Designing a nanobody against Leptospira RsfS

The starting design is a nanobody modelled against the ribosomal silencing factor RsfS from Leptospira. All structures here are predicted, and every verdict on binding is computed from them rather than measured.

Target: MNPTHKQNPSTEDILRIIRDIMTDKKCEEVSILNLESVNSYLSYFVICTVNSAVQANAVAREVRKTLKEYKLSHKETDKTGTSATSGWTLLDFGEIIVHIMTPEKREYYNLDRLWRDAKRIEL

Starting nanobody: QLQLVESGGGLVQAGGSLRLSCTASGSTDMMGWFRQGPGKEREFVAVINVGSRNTYYVDSVKGRFTISRDNAKNTLYLQMNSLKSEDTAVYYCAAFIFGGGGSEYWGKGTRVTVSS

This is the structural model for those sequences.
Amino acid sequence: MNPTHKQNPSTEDILRIIRDIMTDKKCEEVSILNLESVNSYLSYFVICTVNSAVQANAVAREVRKTLKEYKLSHKETDKTGTSATSGWTLLDFGEIIVHIMTPEKREYYNLDRLWRDAKRIEL
Amino acid sequence: QLQLVESGGGLVQAGGSLRLSCTASGSTDMMGWFRQGPGKEREFVAVINVGSRNTYYVDSVKGRFTISRDNAKNTLYLQMNSLKSEDTAVYYCAAFIFGGGGSEYWGKGTRVTVSS
Repeated sequence: MNPTHKQNPSTEDILRIIRDIMTDKKCEEVSILNLESVNSYLSYFVICTVNSAVQANAVAREVRKTLKEYKLSHKETDKTGTSATSGWTLLDFGEIIVHIMTPEKREYYNLDRLWRDAKRIEL
Repeated sequence: QLQLVESGGGLVQAGGSLRLSCTASGSTDMMGWFRQGPGKEREFVAVINVGSRNTYYVDSVKGRFTISRDNAKNTLYLQMNSLKSEDTAVYYCAAFIFGGGGSEYWGKGTRVTVSS
């Protein structure tokens, strides 16, 4: 479960860790987008769909906790203004932005379509 | 703090057109229009990726509404054609910045009333 308990995990290692947390928390439609060819300061989106505020908070808490253990705690605070009650929770880990969205927000904002020029990553 | 100022709302007859504008005080990653009808929750109308200009619309406005942006003026537009009474709402401009911990900003709204 923690095969990469190293002090210097790769970006791919971190993306796998986030994907695994989302899977463990039963998130749907997990997508990883590589933005390097289309954005100058962000490298990755990791996007999942959740069906409740409780699920959203559980995912967000576990992602923050786990990445802090790998010294990836360079985060701007996850403001409650985009809290799970709004249906879109965003976590900023520098080059990686995690999007935790309800089905309604996922469909109408449709980040996959808006960033369709980004490369989809299969891990 | 990013400021968003909407304009262009008003009273219009069904079948008519209006163009909403929203000027942002700084750079954004994604912008959009949302609306709230009387006694209803705020709903999505349209969004645009500021960099690529890719767009996405709610089905009920496809073919009637067009979202666009003048990058030089930092101004977002919503061209609303073939207006219907169900389009009556306060229209809000929204902007999203993904870096810096994520931020969403909302304008104060502009009222659109479509009379039959």

Numbering runs sequentially along each chain, without an antibody scheme. The binder's M30, F96 and F98 sit on a hydrophobic target surface that includes F45, W88, L90, Y109, L114 and W115. On one side, binder N49 and N54 hydrogen-bond to the backbone of target L114. Elsewhere, the backbone of binder G100 and G101 meets target D92. Every substitution is made in the binder, on the best design so far.

1. What does D29F do to a position that hydrogen-bonds to target Y41? Result: The variant ranks lower, so D29 stays. It cannot be placed reliably on the target, though the missing polar group or the added bulk could be responsible.

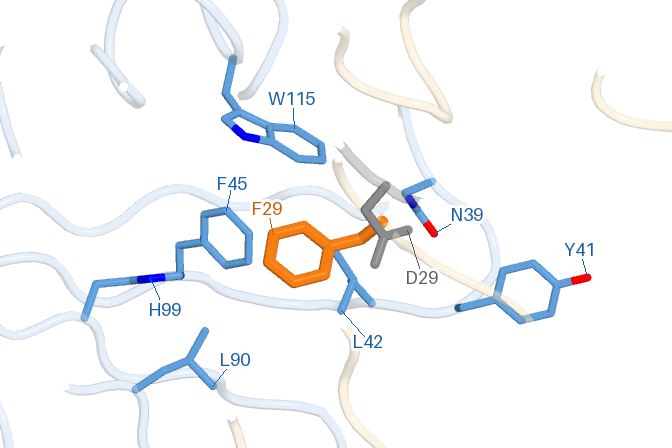
D29F near target Y41, L42 and W115, with the old side chain gray, the new one orange and target residues blue. Here and below, any dashes link polar atoms that lie close in one sampled model; only those that persist from model to model count as bonds in the text.

2. How does Y56D fare, replacing a tyrosine that hydrogen-bonds to the target's E107 backbone and rests against Y108, N110 and R113? Result: Predicted affinity increases, and Y56D is carried forward. The aspartate forms a salt bridge with target R113, a charge pairing that probably outweighs the lost ring contacts. Binder E104 also gains a hydrogen bond to target Y109, while binder M30 loses touch with target W88.

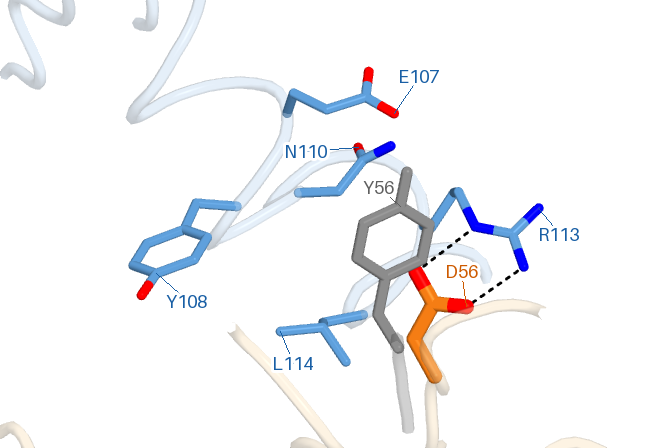
Y56D beside target E107, Y108, N110 and R113.

3. What happens when G100K and G101N replace the glycines whose backbone bonds to target D92? Result: The pair ranks far lower and is dropped. No dependable pose emerges. Glycine allows backbone shapes that other residues resist, which this loop may need, but neither substitution is tested alone.

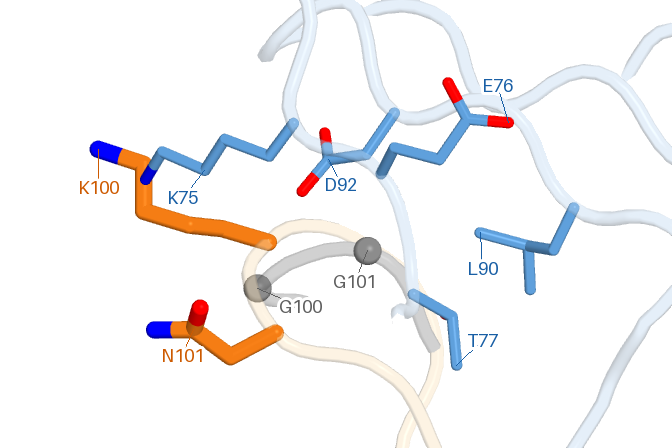
G100K and G101N laid onto the earlier pose, near target K75, L90 and D92.

4. What comes of N54S, where the asparagine touches target L114 and R116 and hydrogen-bonds to R116, D117 and the L114 backbone? Result: The substitution is expected to reduce affinity sharply, and N54 stays. The modelled placement is uncertain, but serine is plausibly too short to maintain that network.

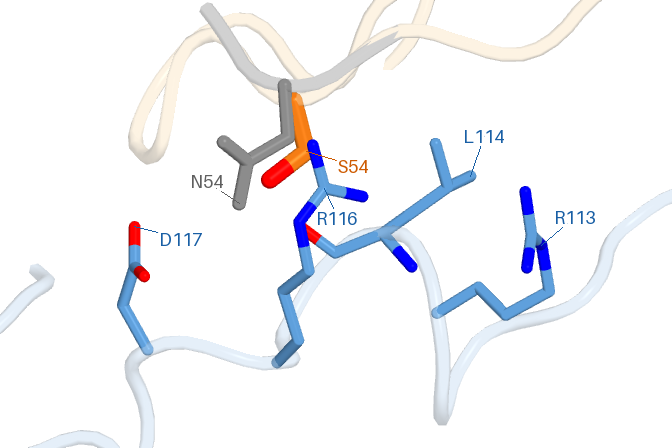
N54S laid onto the earlier pose, near target L114, R116 and D117.

5. How do F98L and G99R fare together? The phenylalanine contacts target L42, F45, W88, H99 and W115, while the glycine only grazes Y41 and D92. Result: The variant ranks higher, and both are kept. Binder L98 nestles against target F45, W88, L90 and W115. Binder R99 touches target L42, forms a salt bridge with D92 and bonds to the G94 backbone. These gains may offset the nearby positive charge of target K75 and the hydrogen bonds lost by binder G101 and E104, though the credit cannot be divided.

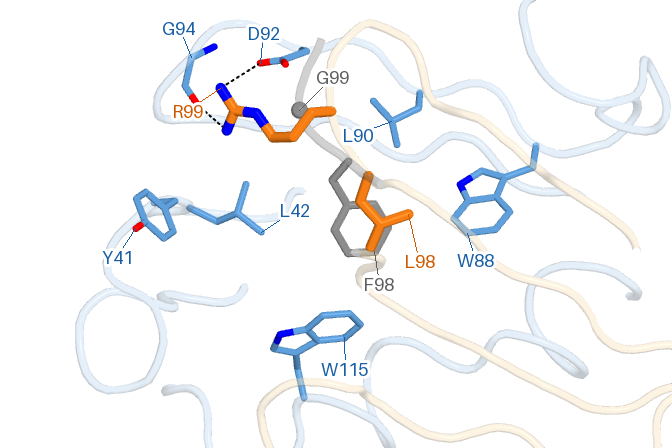
F98L and G99R among target L42, W88, L90, D92 and W115.

6. What about L98M with G102D, changing that leucine and a glycine that brushes target D78 and L90? Result: Predicted affinity is essentially unchanged, and neither is adopted. Methionine trades target L90 for L42, and the aspartate finds no lasting partner. The pocket seems to accept more than one hydrophobic shape.

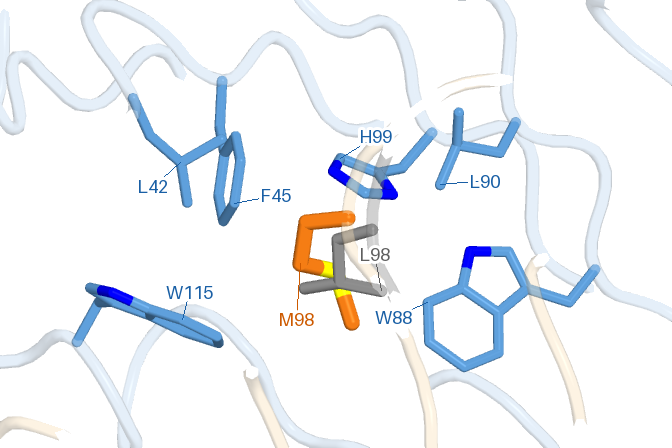
L98M among target L42, F45, W88, L90 and W115.

7. What does R99K do, given the arginine's contacts with target L42, D92 and G94? Result: The ranking holds about level, so R99 stays. Lysine preserves those contacts and also lies against target Y41 and I97, while binder G101 regains its bond to target D92. Either long, positive side chain appears to serve.

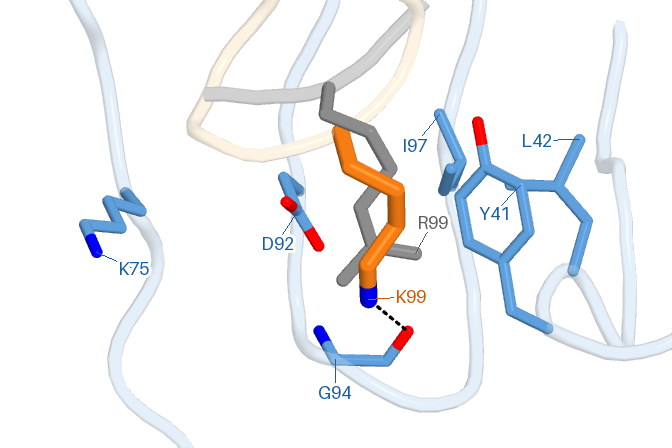
R99K near target Y41, L42, D92, G94 and I97.

8. What follows from R99H and E104L, replacing the arginine paired with target D92 and a glutamate that skims target G81, T82, A84, T85 and Y109? Result: Predicted affinity decreases steeply, and both are discarded. There is no trustworthy pose to interpret. Histidine, shorter and mostly neutral, may be a poor stand-in for arginine, but either change could be responsible.

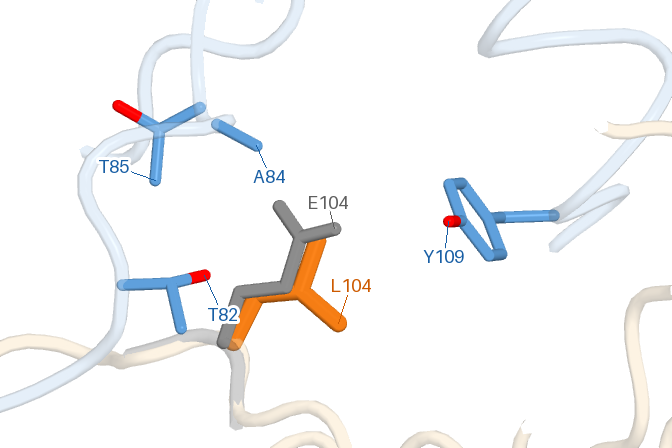
E104L laid onto the earlier pose, near target T82, A84, T85 and Y109.

9. How does M30E fare alongside N54S? The methionine lies against target Y109, L111, L114 and W115, and the asparagine bonds to L114, R116 and D117. Result: This design ranks far lower and is set aside. Its position on the target is unresolved. Burying a charge is probably costly, but N54S alone already produces a large drop.

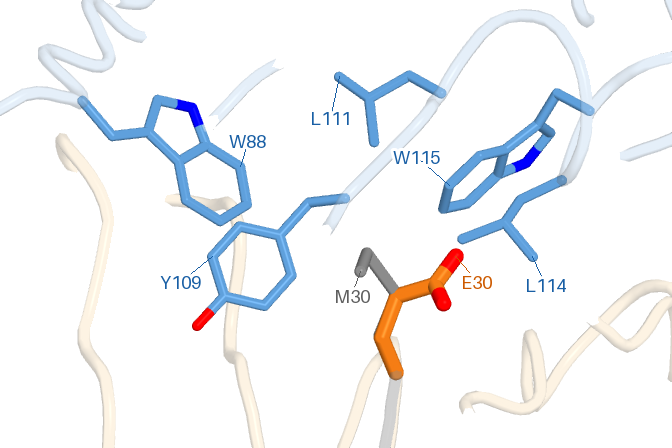
M30E laid onto the earlier pose, among target Y109, L111, L114 and W115.

10. What if N54F replaces that same asparagine while L98E replaces the leucine against target F45, W88, L90 and W115? Result: The pair is expected to reduce affinity greatly, and neither is kept. No reliable complex is predicted. Removing hydrogen-bonding groups and putting a charge in an oily pocket are both plausible causes.

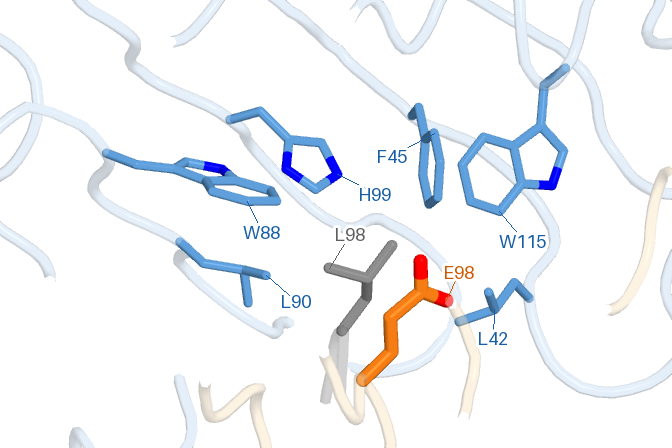
L98E laid onto the earlier pose, among target F45, W88, L90 and W115.

11. What does R99H do with E104M, again changing the partner of target D92 and the glutamate lightly touching T85 and Y109? Result: The variant ranks much lower and is dropped. Methionine reaches target W88 and Y109, and binder G101 bonds to target D92, but the histidine touches only Y41. Losing the salt bridge may matter, although position 104 could also contribute.

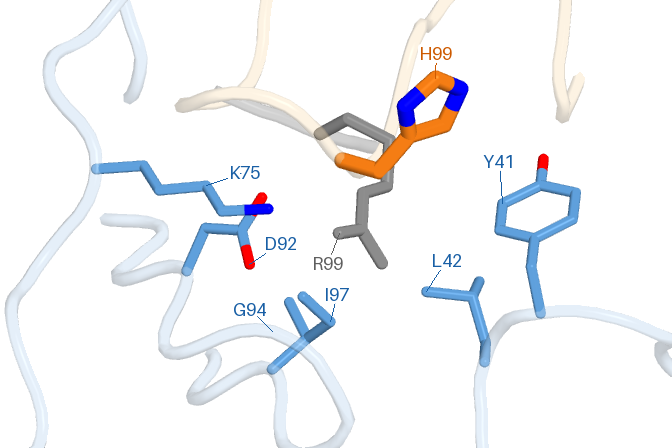
R99H near target Y41, L42, K75 and D92.

12. What comes of G51Q and G102L, where the first glycine has no regular target contact and the second brushes target D78 and L90? Result: Together they are expected to enhance affinity, and both join the best design so far. Glutamine touches and hydrogen-bonds to target N39, and leucine covers W88 and L90, while binder F96 loses contact with target W88. Either addition, or both, may help by widening the interface.

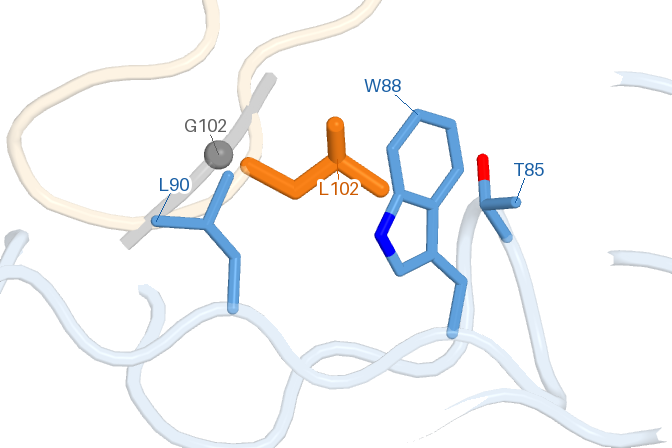
G102L beside target T85, W88 and L90.

13. How do D29L and M30V fare? The aspartate now only grazes target Y41 and L42, while the methionine spans W88, Y109, L111, L114 and W115. Result: Predicted affinity decreases sharply, so neither stays. Each new side chain touches only target W115, and binder Q51 trades its packing against target N39 for a bond to the V38 backbone. Valine probably lacks methionine's reach, though its effect is not isolated.

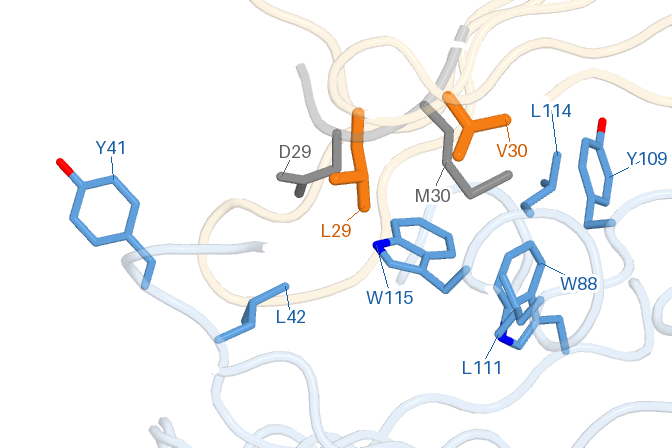
D29L and M30V near target Y41, W88, Y109, L114 and W115.

14. What happens when N54S accompanies L98F, changing the asparagine bonded to target L114, R116 and D117 and the leucine against F45, W88, L90 and W115? Result: The combination ranks far lower and is not kept. Phenylalanine retains the leucine's partners and adds target H99, but serine merely touches target L114. Binder M30 and R99 also lose packing against target L111 and Y41, respectively. Given trial 4, the missing hydrogen bonds at position 54 are the likelier cause.

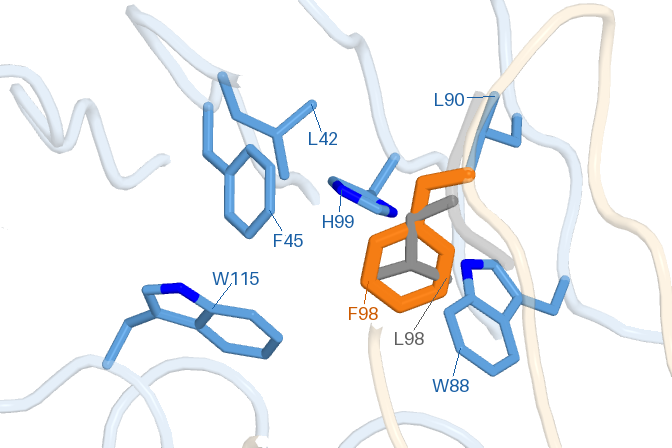
L98F among target F45, W88, L90, H99 and W115.

15. What do M30Y and L102I do, replacing the methionine in the hydrophobic patch and the leucine on target W88 and L90? Result: A large decrease in predicted affinity rules the pair out. Tyrosine touches target L111 and L114 and hydrogen-bonds to W115, but misses W88 and Y109, while isoleucine keeps only W88. Binder S52 gains contacts with target L114 and W115, and binder L98 loses the latter. The new shapes seem to fit less well, though their effects cannot be separated.

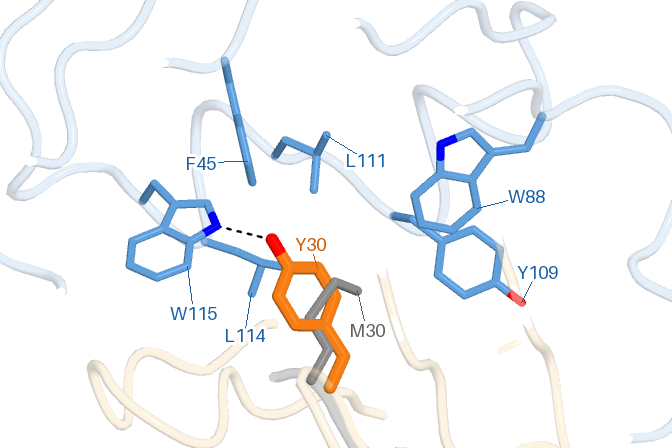
M30Y among target W88, Y109, L111, L114 and W115.

16. What about E104W, now that the glutamate hydrogen-bonds to the side chain and backbone of target T85? Result: It ranks far lower, and E104 remains. The pose is too uncertain to read, but tryptophan may be too bulky and cannot accept hydrogen bonds as glutamate does.

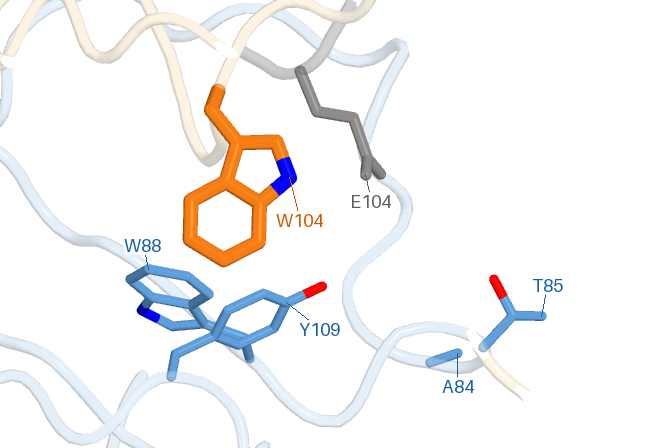
E104W near target A84, T85, W88 and Y109.

17. How do D29G and L98I fare, changing the aspartate that skims target Y41 and L42 and the leucine against F45, W88, L90 and W115? Result: They are expected to reduce affinity greatly and are discarded. Glycine makes no lasting contact, and both the isoleucine and binder M30 lose target W115. Binder Q51 loses packing against target N39, while binder F96 and W106 pick up target T85 and A84. Altered branching or a looser loop may shift the binder.

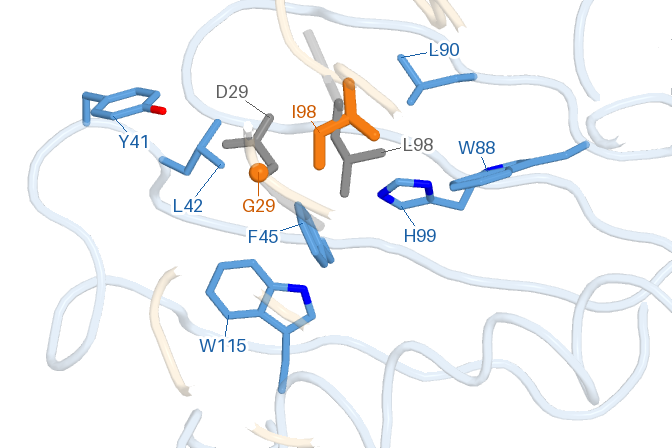
D29G and L98I near target Y41, F45, W88, L90 and W115.

18. What follows from D56Y and R99Y? The aspartate pairs with target R113, and the arginine now rests on target Y41 and bonds to its backbone. Result: The variant ranks much lower, and neither is adopted. No convincing pose is found. Undoing the salt bridge from trial 2 probably contributes, while the effect of R99Y alone is unknown.

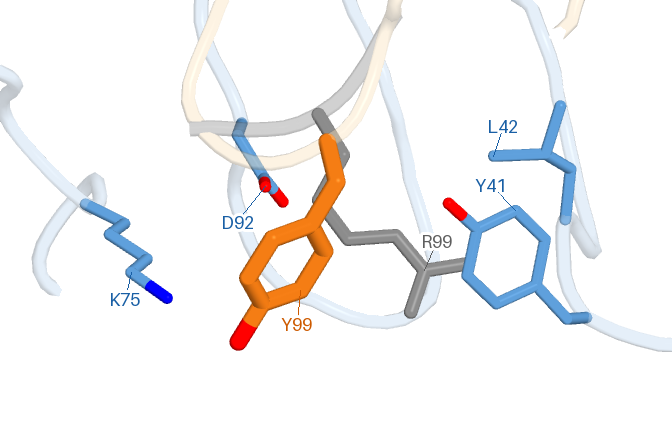
R99Y laid onto the earlier pose, near target Y41, L42, K75 and D92.

The best design overall comes from trial 12 and carries G51Q, Y56D, F98L, G99R and G102L. It ranks far higher than the start, and its interface is predicted with confidence.

Final nanobody: QLQLVESGGGLVQAGGSLRLSCTASGSTDMMGWFRQGPGKEREFVAVINVQSRNTDYVDSVKGRFTISRDNAKNTLYLQMNSLKSEDTAVYYCAAFILRGGLSEYWGKGTRVTVSS

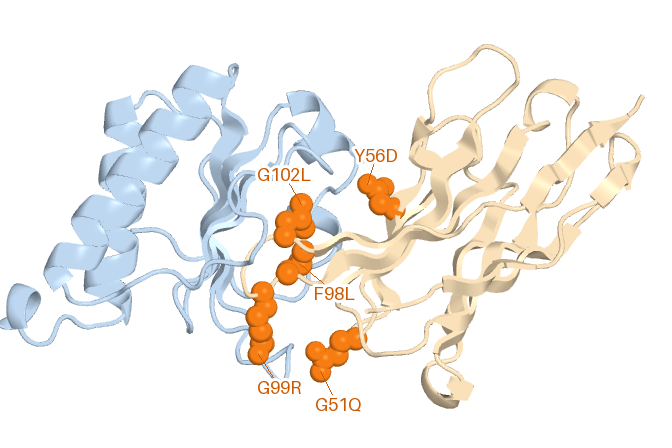
The final complex, with the target pale blue, the binder pale orange and side chains that differ from the start as orange spheres.

For this target, the predictions favor a hydrophobic center with a polar rim. In the center, binder M30, L98 and L102 cover the target surface around W88, L90 and W115, supported by binder F34 and F96 on target Y109. Methionine also appears tolerated at position 98.

At the rim, the clearest evidence supports binder D56 opposite target R113, and binder N54 bonding to target L114, R116 and D117. The predictions also favor arginine or lysine at binder position 99, although its partner varies between models, along with glycines at 100 and 101 and glutamate at 104. Binder Q51 reaches target N39, but is tested only together with G102L.

The substitutions to avoid are serine at 54, phenylalanine at 29 and tryptophan at 104, each of which ranks lower by itself. Negative charges or beta-branched side chains at 30 and 98, and rings at 30 and 99, also look unfavorable, though that evidence comes only from paired substitutions.